The starting design was an antibody Fv modelled against the archaeal UPF0235 protein DRN28_04125.

Target sequence: MGRVEVVVKPSGKRSAVTGYDPWRGAFRVEVRAPPVKGRANSEVEEILAELLLVRRASVRVVGGATSRHKVVEVEGLSDEEISSRLKRACGEY

Starting design: VH: DVKLQESGGGLVQPGGSLKLSCAASGFTVSDYNMSWVRQTPEKRLEWVAYITRILNETYYPDTVKGRFTISRDNAKNTLYLQMNSLKEDTAMYYCARLPSVLHGQPVSEVWGAGTTVTVSS VL: DIQMTQSPSSLSASLGGKVTITCKASQDIDDSLAWYQHKPGKGPRLLIHYADDLDPGIPSRFSGSGSGRDYSFSISNLEPEDIATYYCLQYRKGVTFGGGTKLEIK

Modelled complex:
């Protein structure tokens, strides 16, 4: 069970991981969903499941539900595996 | 109580070297992204290095790249900054623990009070 | 490198008043901006990150706003403890601080 920090830009024009901010220790995630009633959180979970090649049910926002800066938990991957895969997916090695 | 304490500053000649230490208490230094930041005599703040918790990746601005090396010693719970080929590097040097939310509760930034490096012939 | 232009370089204001400080980035930084307070003899203190998110424990009289290249920071109901130098910081690409604003309270 691994964890990753993300910072979310809601109401955007795309659904993607767009980079990594080492100063904040978080991946930037743009979502189309508005910042209401967990819709942005659900889209983050979907994006990460797709990029990490895991089941949607394996990905869950576990902290920062009402905050731009969130914690996401992923079953079956370590912190290192999550970070490496996301950096590769957004071109950050 | 969470605390960072820098040491190792001093007077050094141009072209010389110093190694700064940042002793951490109240938390494990390898669990966080860590950074060094300096304040010049002109009161400008400049980032000089950071090291990530995951994979120990290191990053530097062009002004110090190749001359400075950030590292940490987990057994001593200490962050380091090795500074070589010193030149326009006179400043107060601060170490910082960057924020994290990885284990539920938000963890704020923590900074030391700094150590002074003077490069003078 | 991304340049940060911070204005003004100094301010003098009365207790209970309000001040506003600005930072302009040389390119779009997508809200990757923080505001720091720095007092002599201490390390910097994070106040605001991601342009408008108050760090935990920071009073709501501190606020931030802006987007793209243009960002603002305000302190309302000024207190004596607010005497400090304030810096913006961009972290979109590398890390760059603004030049600082020294606040005095008369």
């Amino acid at each position: 069970m691994g964890r990753v920090e993300v910072v979310v830009k809601p109401s955007g024009k795309r659904s993607a991981v767009t980079g990594y901010d080492p100063w904040r220790g978080a991946f930037r995630v743009e979502v189309r969903a508005p910042p209401v009633k967990g819709r942005a959180n659900s889209e983050v979970e979907e994006i990460l499941a797709e990029l990490l090649l895991v089941r949607r049910a394996s990905v869950r926002v576990v902290g920062g539900a009402t905050s731009r800066h969130k914690v996401v938990e992923v079953e079956g991957l370590s912190d290192e595996e999550i970070s490496s895969r996301l950096k590769r997916a957004c071109g950050e090695y | 109580d969470v605390k960072l304490q820098e040491s190792g500053g001093g007077l050094v000649q141009p072209g010389g070297s110093l190694k700064l230490s940042c002793a951490a208490s109240g938390f494990t230094v390898s669990d966080y992204n860590m950074s060094w930041v300096r304040q010049t005599p002109e009161k400008r703040l400049e980032w000089v290095a950071y090291i990530t918790r995951i994979l120990n990746e290191t990053y530097y601005p062009d002004t110090v790249k190749g001359r400075f090396t950030i590292s940490r010693d987990n057994a001593k719970n200490t962050l380091y900054l090795q500074m070589n080929s010193l030149k326009e590097d006179t400043a107060m040097y601060y170490c910082a623990r960057l924020p994290s939310v990885l284990h539920g509760q938000p963890v704020s930034e923590v900074w030391g009070a700094g150590t002074t490096v003077t490069v003078s012939s | 490198d991304i340049q940060m232009t911070q204005s003004p370089s100094s301010l003098s204001a009365s207790l209970g008043g309000k001040v506003t400080i600005t930072c302009k980035a040389s390119q779009d930084i997508d809200d990757s901006l923080a505001w720091y307070q720095h007092k002599p003899g201490k390390g910097p203190r994070l106040l605001i990150h991601y342009a408008d998110d108050l760090d935990p424990g920071i009073p709501s009289r501190f606020s931030g706003s802006g987007s793209g290249r243009d960002y603002s920071f305000s302190i309302s109901n000024l207190e004596p403890e607010d005497i400090a130098t304030y810096y913006c910081l961009q972290y979109r690409k590398g890390v760059t601080f603004g030049g600082g604003t020294k606040l005095e309270i008369k």

Residues are numbered sequentially along each chain rather than by an antibody scheme. Binder residues are marked VH or VL, and unmarked residues belong to the target. All structures and binding effects came from computation, and none was measured.

The Fv sat over the target's P22–R24 loop, with W23 held between the two domains by VH S35, VH W47, VH L98, VL L89, VL Y91 and their neighbours. CDR-H3 ran along the strand bearing R3 and E5, while CDR-H2 met a helix through salt bridges to D79 and K87. The VL loops reached K9, R28 and R68. This design served as the first lead.

## Mutant 1

VH N33Y/L98F replaced a CDR-H1 asparagine that hydrogen-bonded to the P22 backbone and a CDR-H3 leucine that packed against W23. The mutant was predicted to bind worse than the starting design. VH Y33 bonded to Y20 instead, and VH F98 still met W23, but VH V37, VH W111 and VL Y36 lost their hold on that tryptophan. The added bulk may have kept it from seating deeply.

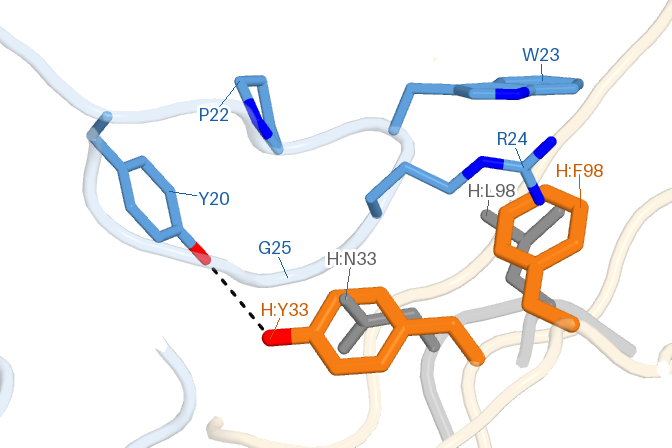
VH N33Y/L98F near Y20 and the P22–G25 stretch, with old side chains in gray, new ones in orange and target residues in blue. Throughout, dashed lines are the polar contacts of just the one model drawn; the description keeps to bonds found in a majority of the models.

## Mutant 2

VL Y50S/D53E altered CDR-L2, where the tyrosine lay against V7, R24 and R68 and the aspartate only grazed R68. This mutant ranked better and became the current lead. VL S50 kept only the R68 contact, but VL E53 hydrogen-bonded to S67 and the R68 backbone. Glutamate's longer reach plausibly helped, although the two replacements were not separated.

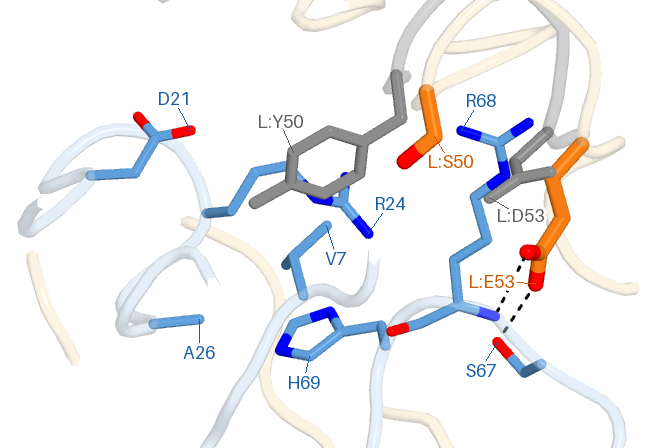
VL Y50S/D53E with V7, R24 and S67–H69.

## Mutant 3

VH Y59F was combined with VL D52F/R92I. VH Y59 had brushed K87, VL D52 formed a salt bridge with R68, and VL R92 lay against the like-charged R28, bonding to it through the backbone. Binding was predicted to be weaker. VH F59 made little contact, and the new VL residues merely packed on the arginines. Losing the salt bridge and backbone bond may have outweighed any relief of repulsion.

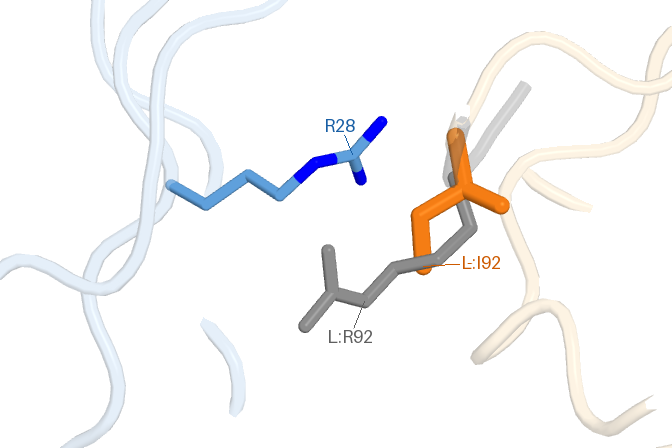
VL R92I beside R28.

## Mutant 4

VH L98P/L102A and VL Y91F changed the leucine on W23, a leucine lying along R3 and E5, and the CDR-L3 tyrosine against D21, W23 and R24. The mutant ranked far worse than the current lead. No reliable binding pose emerged, so contacts could not explain the result. Proline may have distorted CDR-H3.

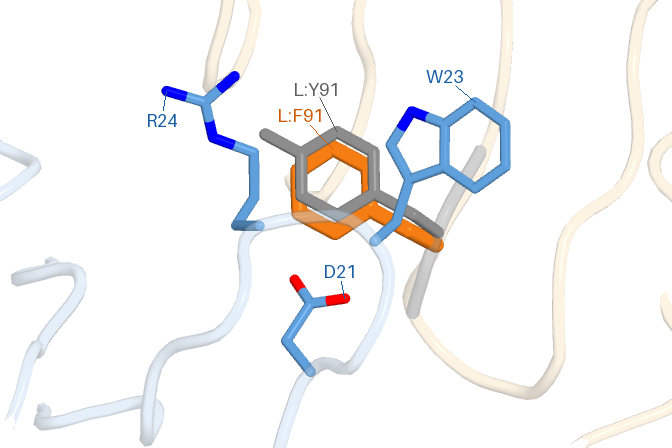
VL Y91F, laid onto the earlier design's pose, with D21, W23 and R24.

## Mutant 5

VH Y50L was joined by VL R92F/V95F. The original residues packed on P22 and W23, on R28, and on W23, respectively. The ranking was essentially unchanged, and the current lead was kept. VH L50 retained only P22, whereas VL F95 covered both P22 and W23, so the larger side chain may have compensated for the smaller. VL F92 preserved the backbone bond to R28.

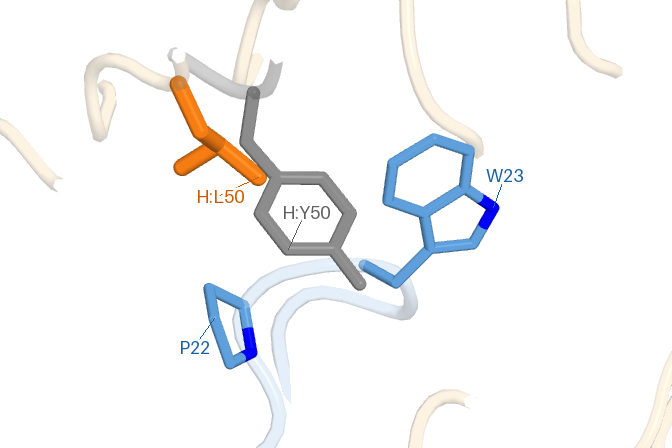
VH Y50L with P22 and W23.

## Mutant 6

VH S100W and VL S50W replaced serines that hydrogen-bonded to E5 and touched R68, respectively. The pair was predicted to bind more weakly. VL W50 spread across V7, D21, R24, A26 and H69, but VH W100 lost E5 and VH L102 lost its backbone bond to R3. Broader VL packing apparently did not offset a loosened CDR-H3.

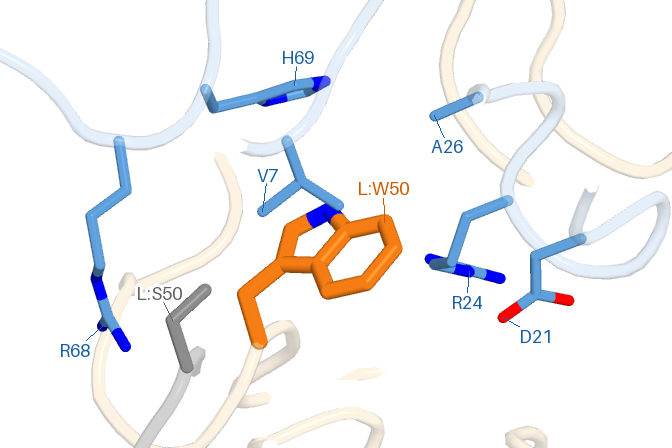
VL S50W among V7, D21, R24, A26, R68 and H69.

## Mutant 7

VH L98T/L102F and VL Y91E revisited the leucines on W23 and the R3 strand and the tyrosine on D21, W23 and R24. Predicted binding was far worse. The complex could not be modelled with confidence, leaving the cause open. Polar side chains probably suited W23 poorly, and VL E91 could have been repelled by D21.

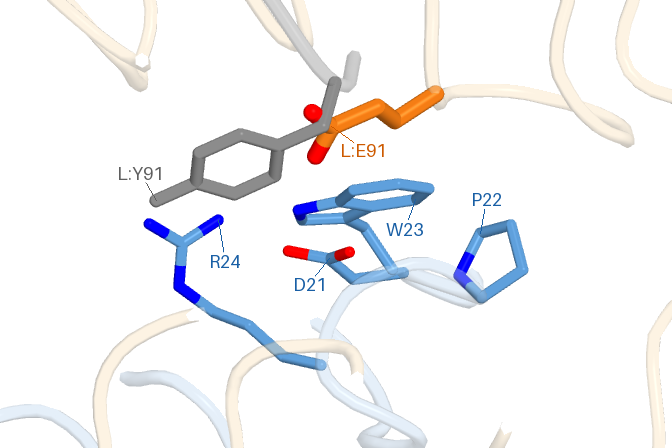
VL Y91E with D21–R24.

## Mutant 8

VH S35N/T52V changed residues that only skimmed W23 and Y20, respectively. It ranked worse than the current lead. VH N35 now packed on W23, VH V52 remained marginal, and VH P99 left R24. The larger asparagine may have nudged the target loop, but the contacts offered no clear explanation.

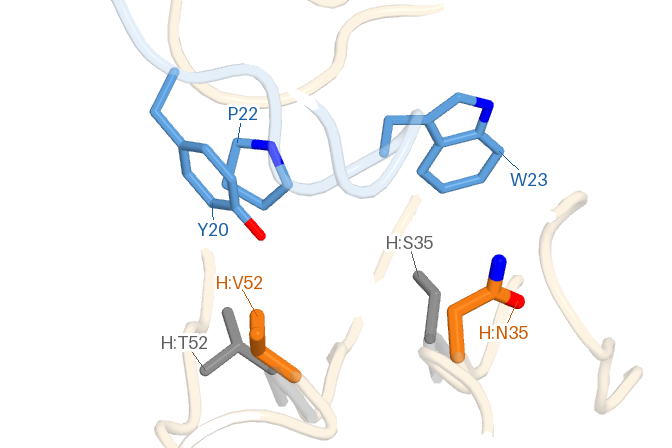
VH S35N/T52V near Y20, P22 and W23.

## Mutant 9

VH T52Y and VL L89R replaced the threonine at the edge of Y20 and a leucine against W23. This combination was predicted to bind worse. VH Y52 packed and hydrogen-bonded with Y20, and VL R89 still touched W23, but the VL D31 salt bridge to R68 disappeared. Burying a charge beside the tryptophan was a likely cost.

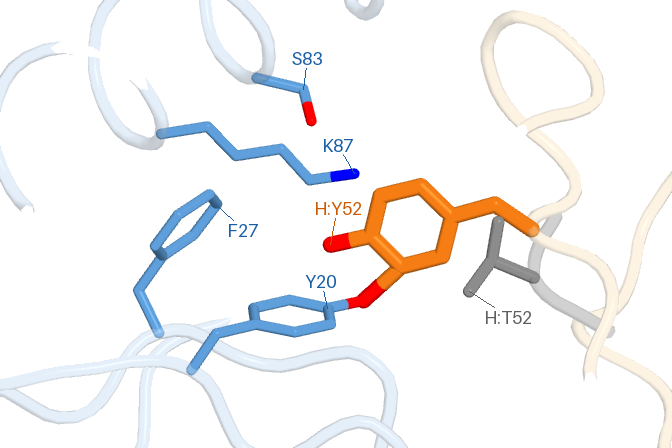
VH T52Y with Y20, F27, S83 and K87.

## Mutant 10

VL Y91F/R92K made conservative replacements at the tyrosine on D21, W23 and R24 and the arginine on R28. The mutant ranked below the current lead. VL F91 kept the ring contacts and gained a backbone bond to R28. VL K92, however, remained near that positive charge without packing on it, and VL E53 lost S67. Either loss could have contributed.

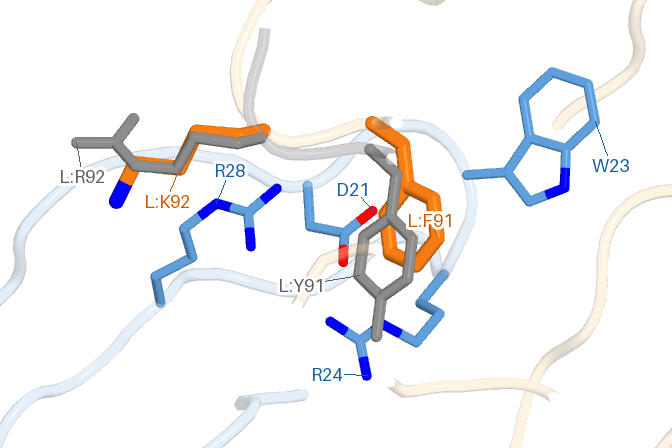
VL Y91F/R92K with D21, W23, R24 and R28.

## Mutant 11

VH L98I/S100T altered the CDR-H3 residues that packed on W23 and hydrogen-bonded to E5. It was predicted to bind far more weakly. Both interactions survived, although neighbouring VH P99 and VH V101 lost R24 and K70, respectively. These changes hardly accounted for so large a drop. Both new side chains branch next to the backbone, which may have strained the loop.

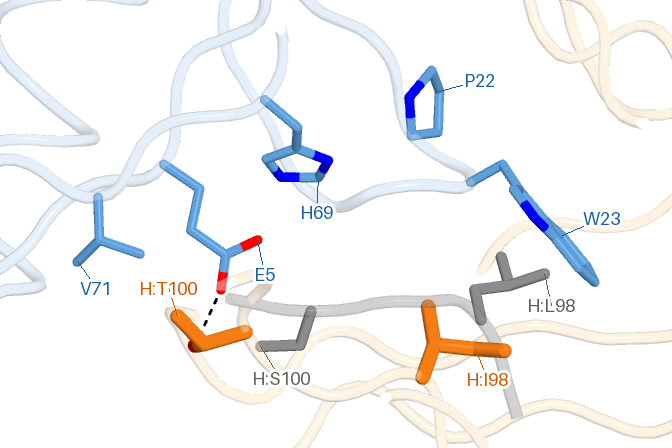
VH L98I/S100T with E5, P22, W23, H69 and V71.

## Mutant 12

VL Y91W/R92Y put larger rings in place of the tyrosine on D21, W23 and R24 and the arginine on R28. The result ranked far worse. Both new residues kept the old packing partners, and both bonded to R28 through the backbone. The contacts therefore did not explain the outcome, though crowding around W23 was possible.

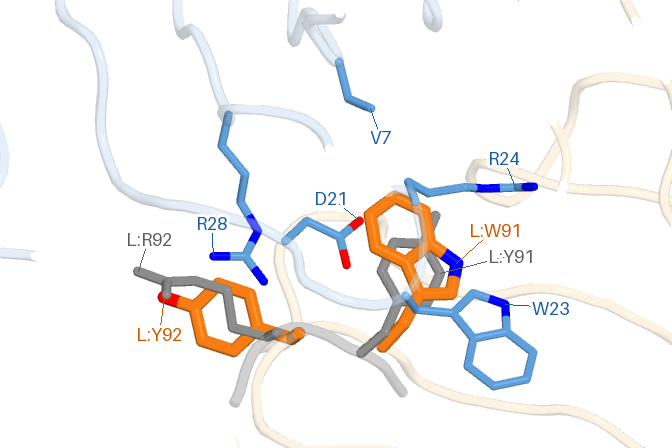
VL Y91W/R92Y with V7, D21, W23, R24 and R28.

## Mutant 13

VH N33T/V101M replaced the asparagine bonded to Y20 and the P22 backbone, and a valine packed against E5 and H69–V71. Weaker binding was predicted. VH T33 scarcely reached P22. VH M101 kept the backbone bond to E5 but no longer packed on E5 or K70, and VH L102 lost its bond to R3. Flexible methionine may have fitted these strands less snugly than valine.

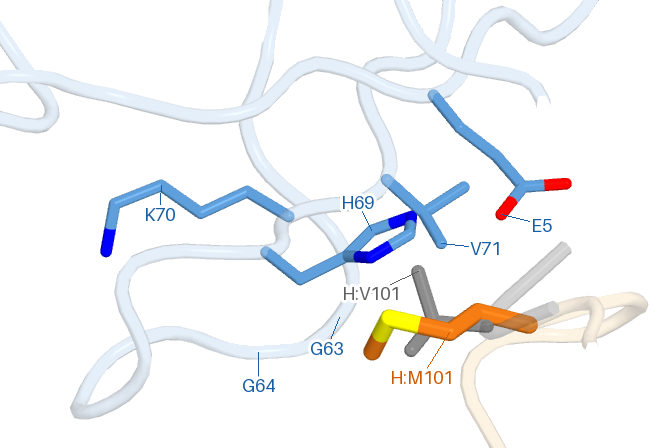
VH V101M with E5, G63, G64 and H69–V71.

## Mutant 14

VH S100Y/G104N changed the serine bonded to E5 and a glycine lightly touching R3, G63 and V71. The mutant ranked worse. VH Y100 packed on E5 without the hydrogen bond, VH N104 made no lasting contact, and VH L102 came away from R3. Extra bulk or the loss of glycine's flexibility may have shifted CDR-H3.

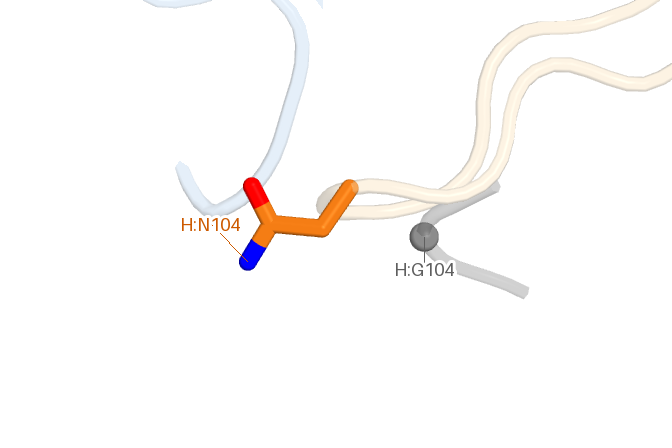
VH G104N, with the old binder laid onto the new pose and no target residue close enough to be drawn.

## Mutant 15

VH R53P and VL Y91L replaced the CDR-H2 arginine paired with D79 and the tyrosine on D21, W23 and R24. Together they were predicted to bind far worse. VH P53 had no stable contact, VL L91 lost R24 despite new backbone bonds, and VH L102 released R3. Weakening the grip on the helix and the central loop at once probably drove the decline.

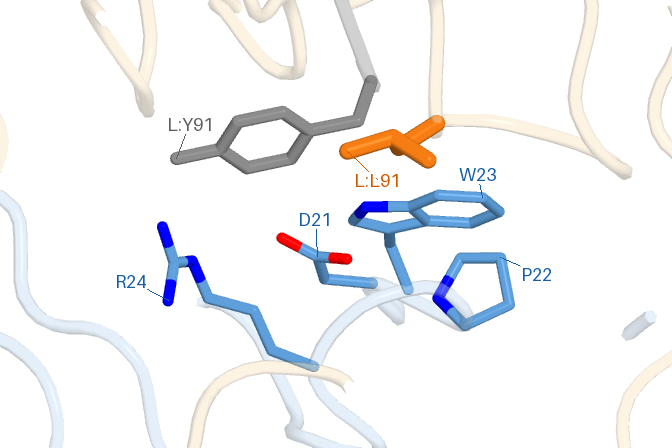
VL Y91L with D21–R24.

## Mutant 16

VH S35R/S100R replaced the serines that bordered W23 and bonded to E5. Its ranking was far worse than that of the current lead. VH R35 packed on W23 and bonded to its backbone, but VH R100 formed no salt bridge with E5, and VH V101 stopped packing there. Long, charged side chains were probably hard to accommodate at these positions.

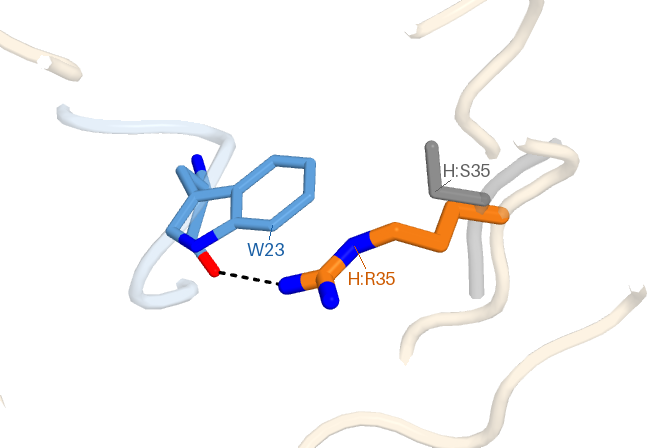
VH S35R beside W23.

## Mutant 17

VH I54V/L55F changed CDR-H2, where the isoleucine packed on D79, E80 and S83 and the leucine just reached E80 and S84. The mutant was predicted to bind more tightly and took over as the current lead. Both new residues packed on E80, and VL D30 gained packing against K9. The smaller valine may have let the phenyl ring settle on the helix, although neither replacement was tested alone.

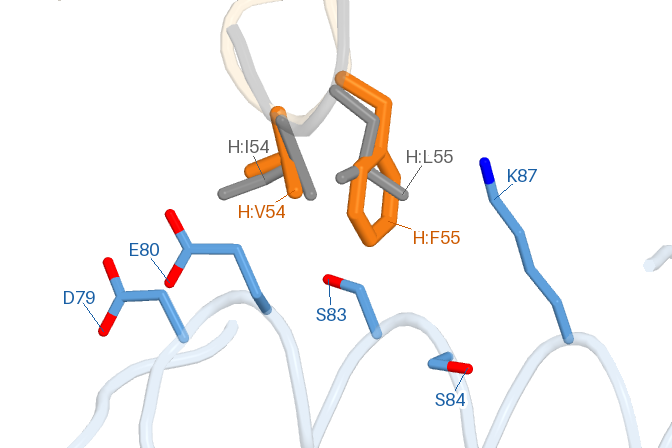
VH I54V/L55F with D79, E80, S83, S84 and K87.

## Mutant 18

VH N33V/V107E was combined with VL S50Y. VH N33 had bonded to Y20 and the P22 backbone, VH V107 made no consistent contact, and VL S50 touched R68. This mutant ranked better and became the current lead. The restored VL Y50 packed on V7, R24, R68 and H69 and hydrogen-bonded to H69. VH V33 touched the central loop only lightly, VH E57 now bonded to Y20, and VH E107 stayed clear of the target. The tyrosine's broad contact was a plausible contributor, but the credit could not be divided.

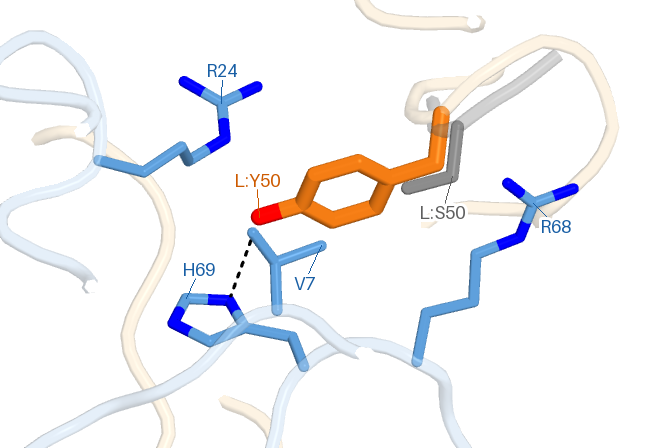
VL S50Y with V7, R24, R68 and H69.

## The final design

Mutant 18 was the best design overall and was predicted to bind far better than the starting design, with a confidently modelled interface. It carried VH N33V/I54V/L55F/V107E and VL D53E, with VL position 50 back to tyrosine.

Final design: VH: DVKLQESGGGLVQPGGSLKLSCAASGFTVSDYVMSWVRQTPEKRLEWVAYITRVFNETYYPDTVKGRFTISRDNAKNTLYLQMNSLKEDTAMYYCARLPSVLHGQPESEVWGAGTTVTVSS VL: DIQMTQSPSSLSASLGGKVTITCKASQDIDDSLAWYQHKPGKGPRLLIHYADELDPGIPSRFSGSGSGRDYSFSISNLEPEDIATYYCLQYRKGVTFGGGTKLEIK

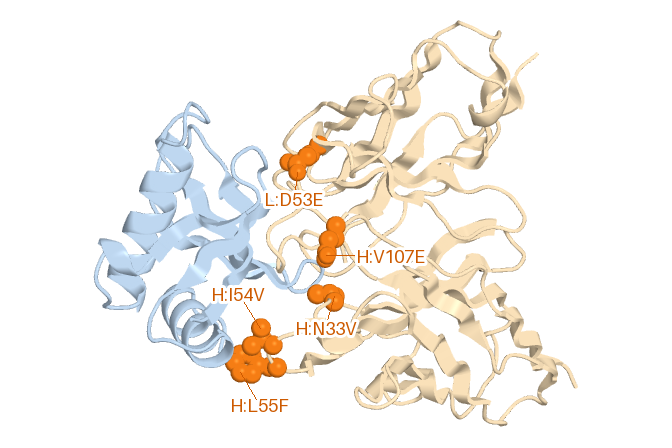
The whole final complex, with the target in pale blue, the binder in pale orange and side chains that differ from the start as orange spheres.

## What the predictions favored

The predictions favored an uncharged, closely fitted pocket for W23, lined by VH S35, VH W47, VH L98, VL L89 and VL Y91. Along the R3–E5 strand, they favored a small hydrogen-bonding serine at VH 100, followed by aliphatic VH V101 and VH L102 making backbone bonds. Every mutant that altered one of these positions ranked worse, although each carried more than one replacement.

Gains came with changes around this core. On the helix, the preferred arrangement placed a compact VH V54 and an aromatic VH F55 alongside the salt bridges from VH R53 to D79 and VH E57 to K87. Around S67–H69, it paired the ring of VL Y50 with acidic VL D31, VL D52 and VL E53. The hydrogen bonds of VH N33 were dispensable in the final combination.

The changes to avoid, on these predictions, were charge or extra bulk deep in the W23 pocket, large side chains at VH 100, proline at VH 53 or VH 98, and removal of salt bridges to D79 or R68. Even conservative replacements that preserved the core contacts could accompany a large loss in predicted binding.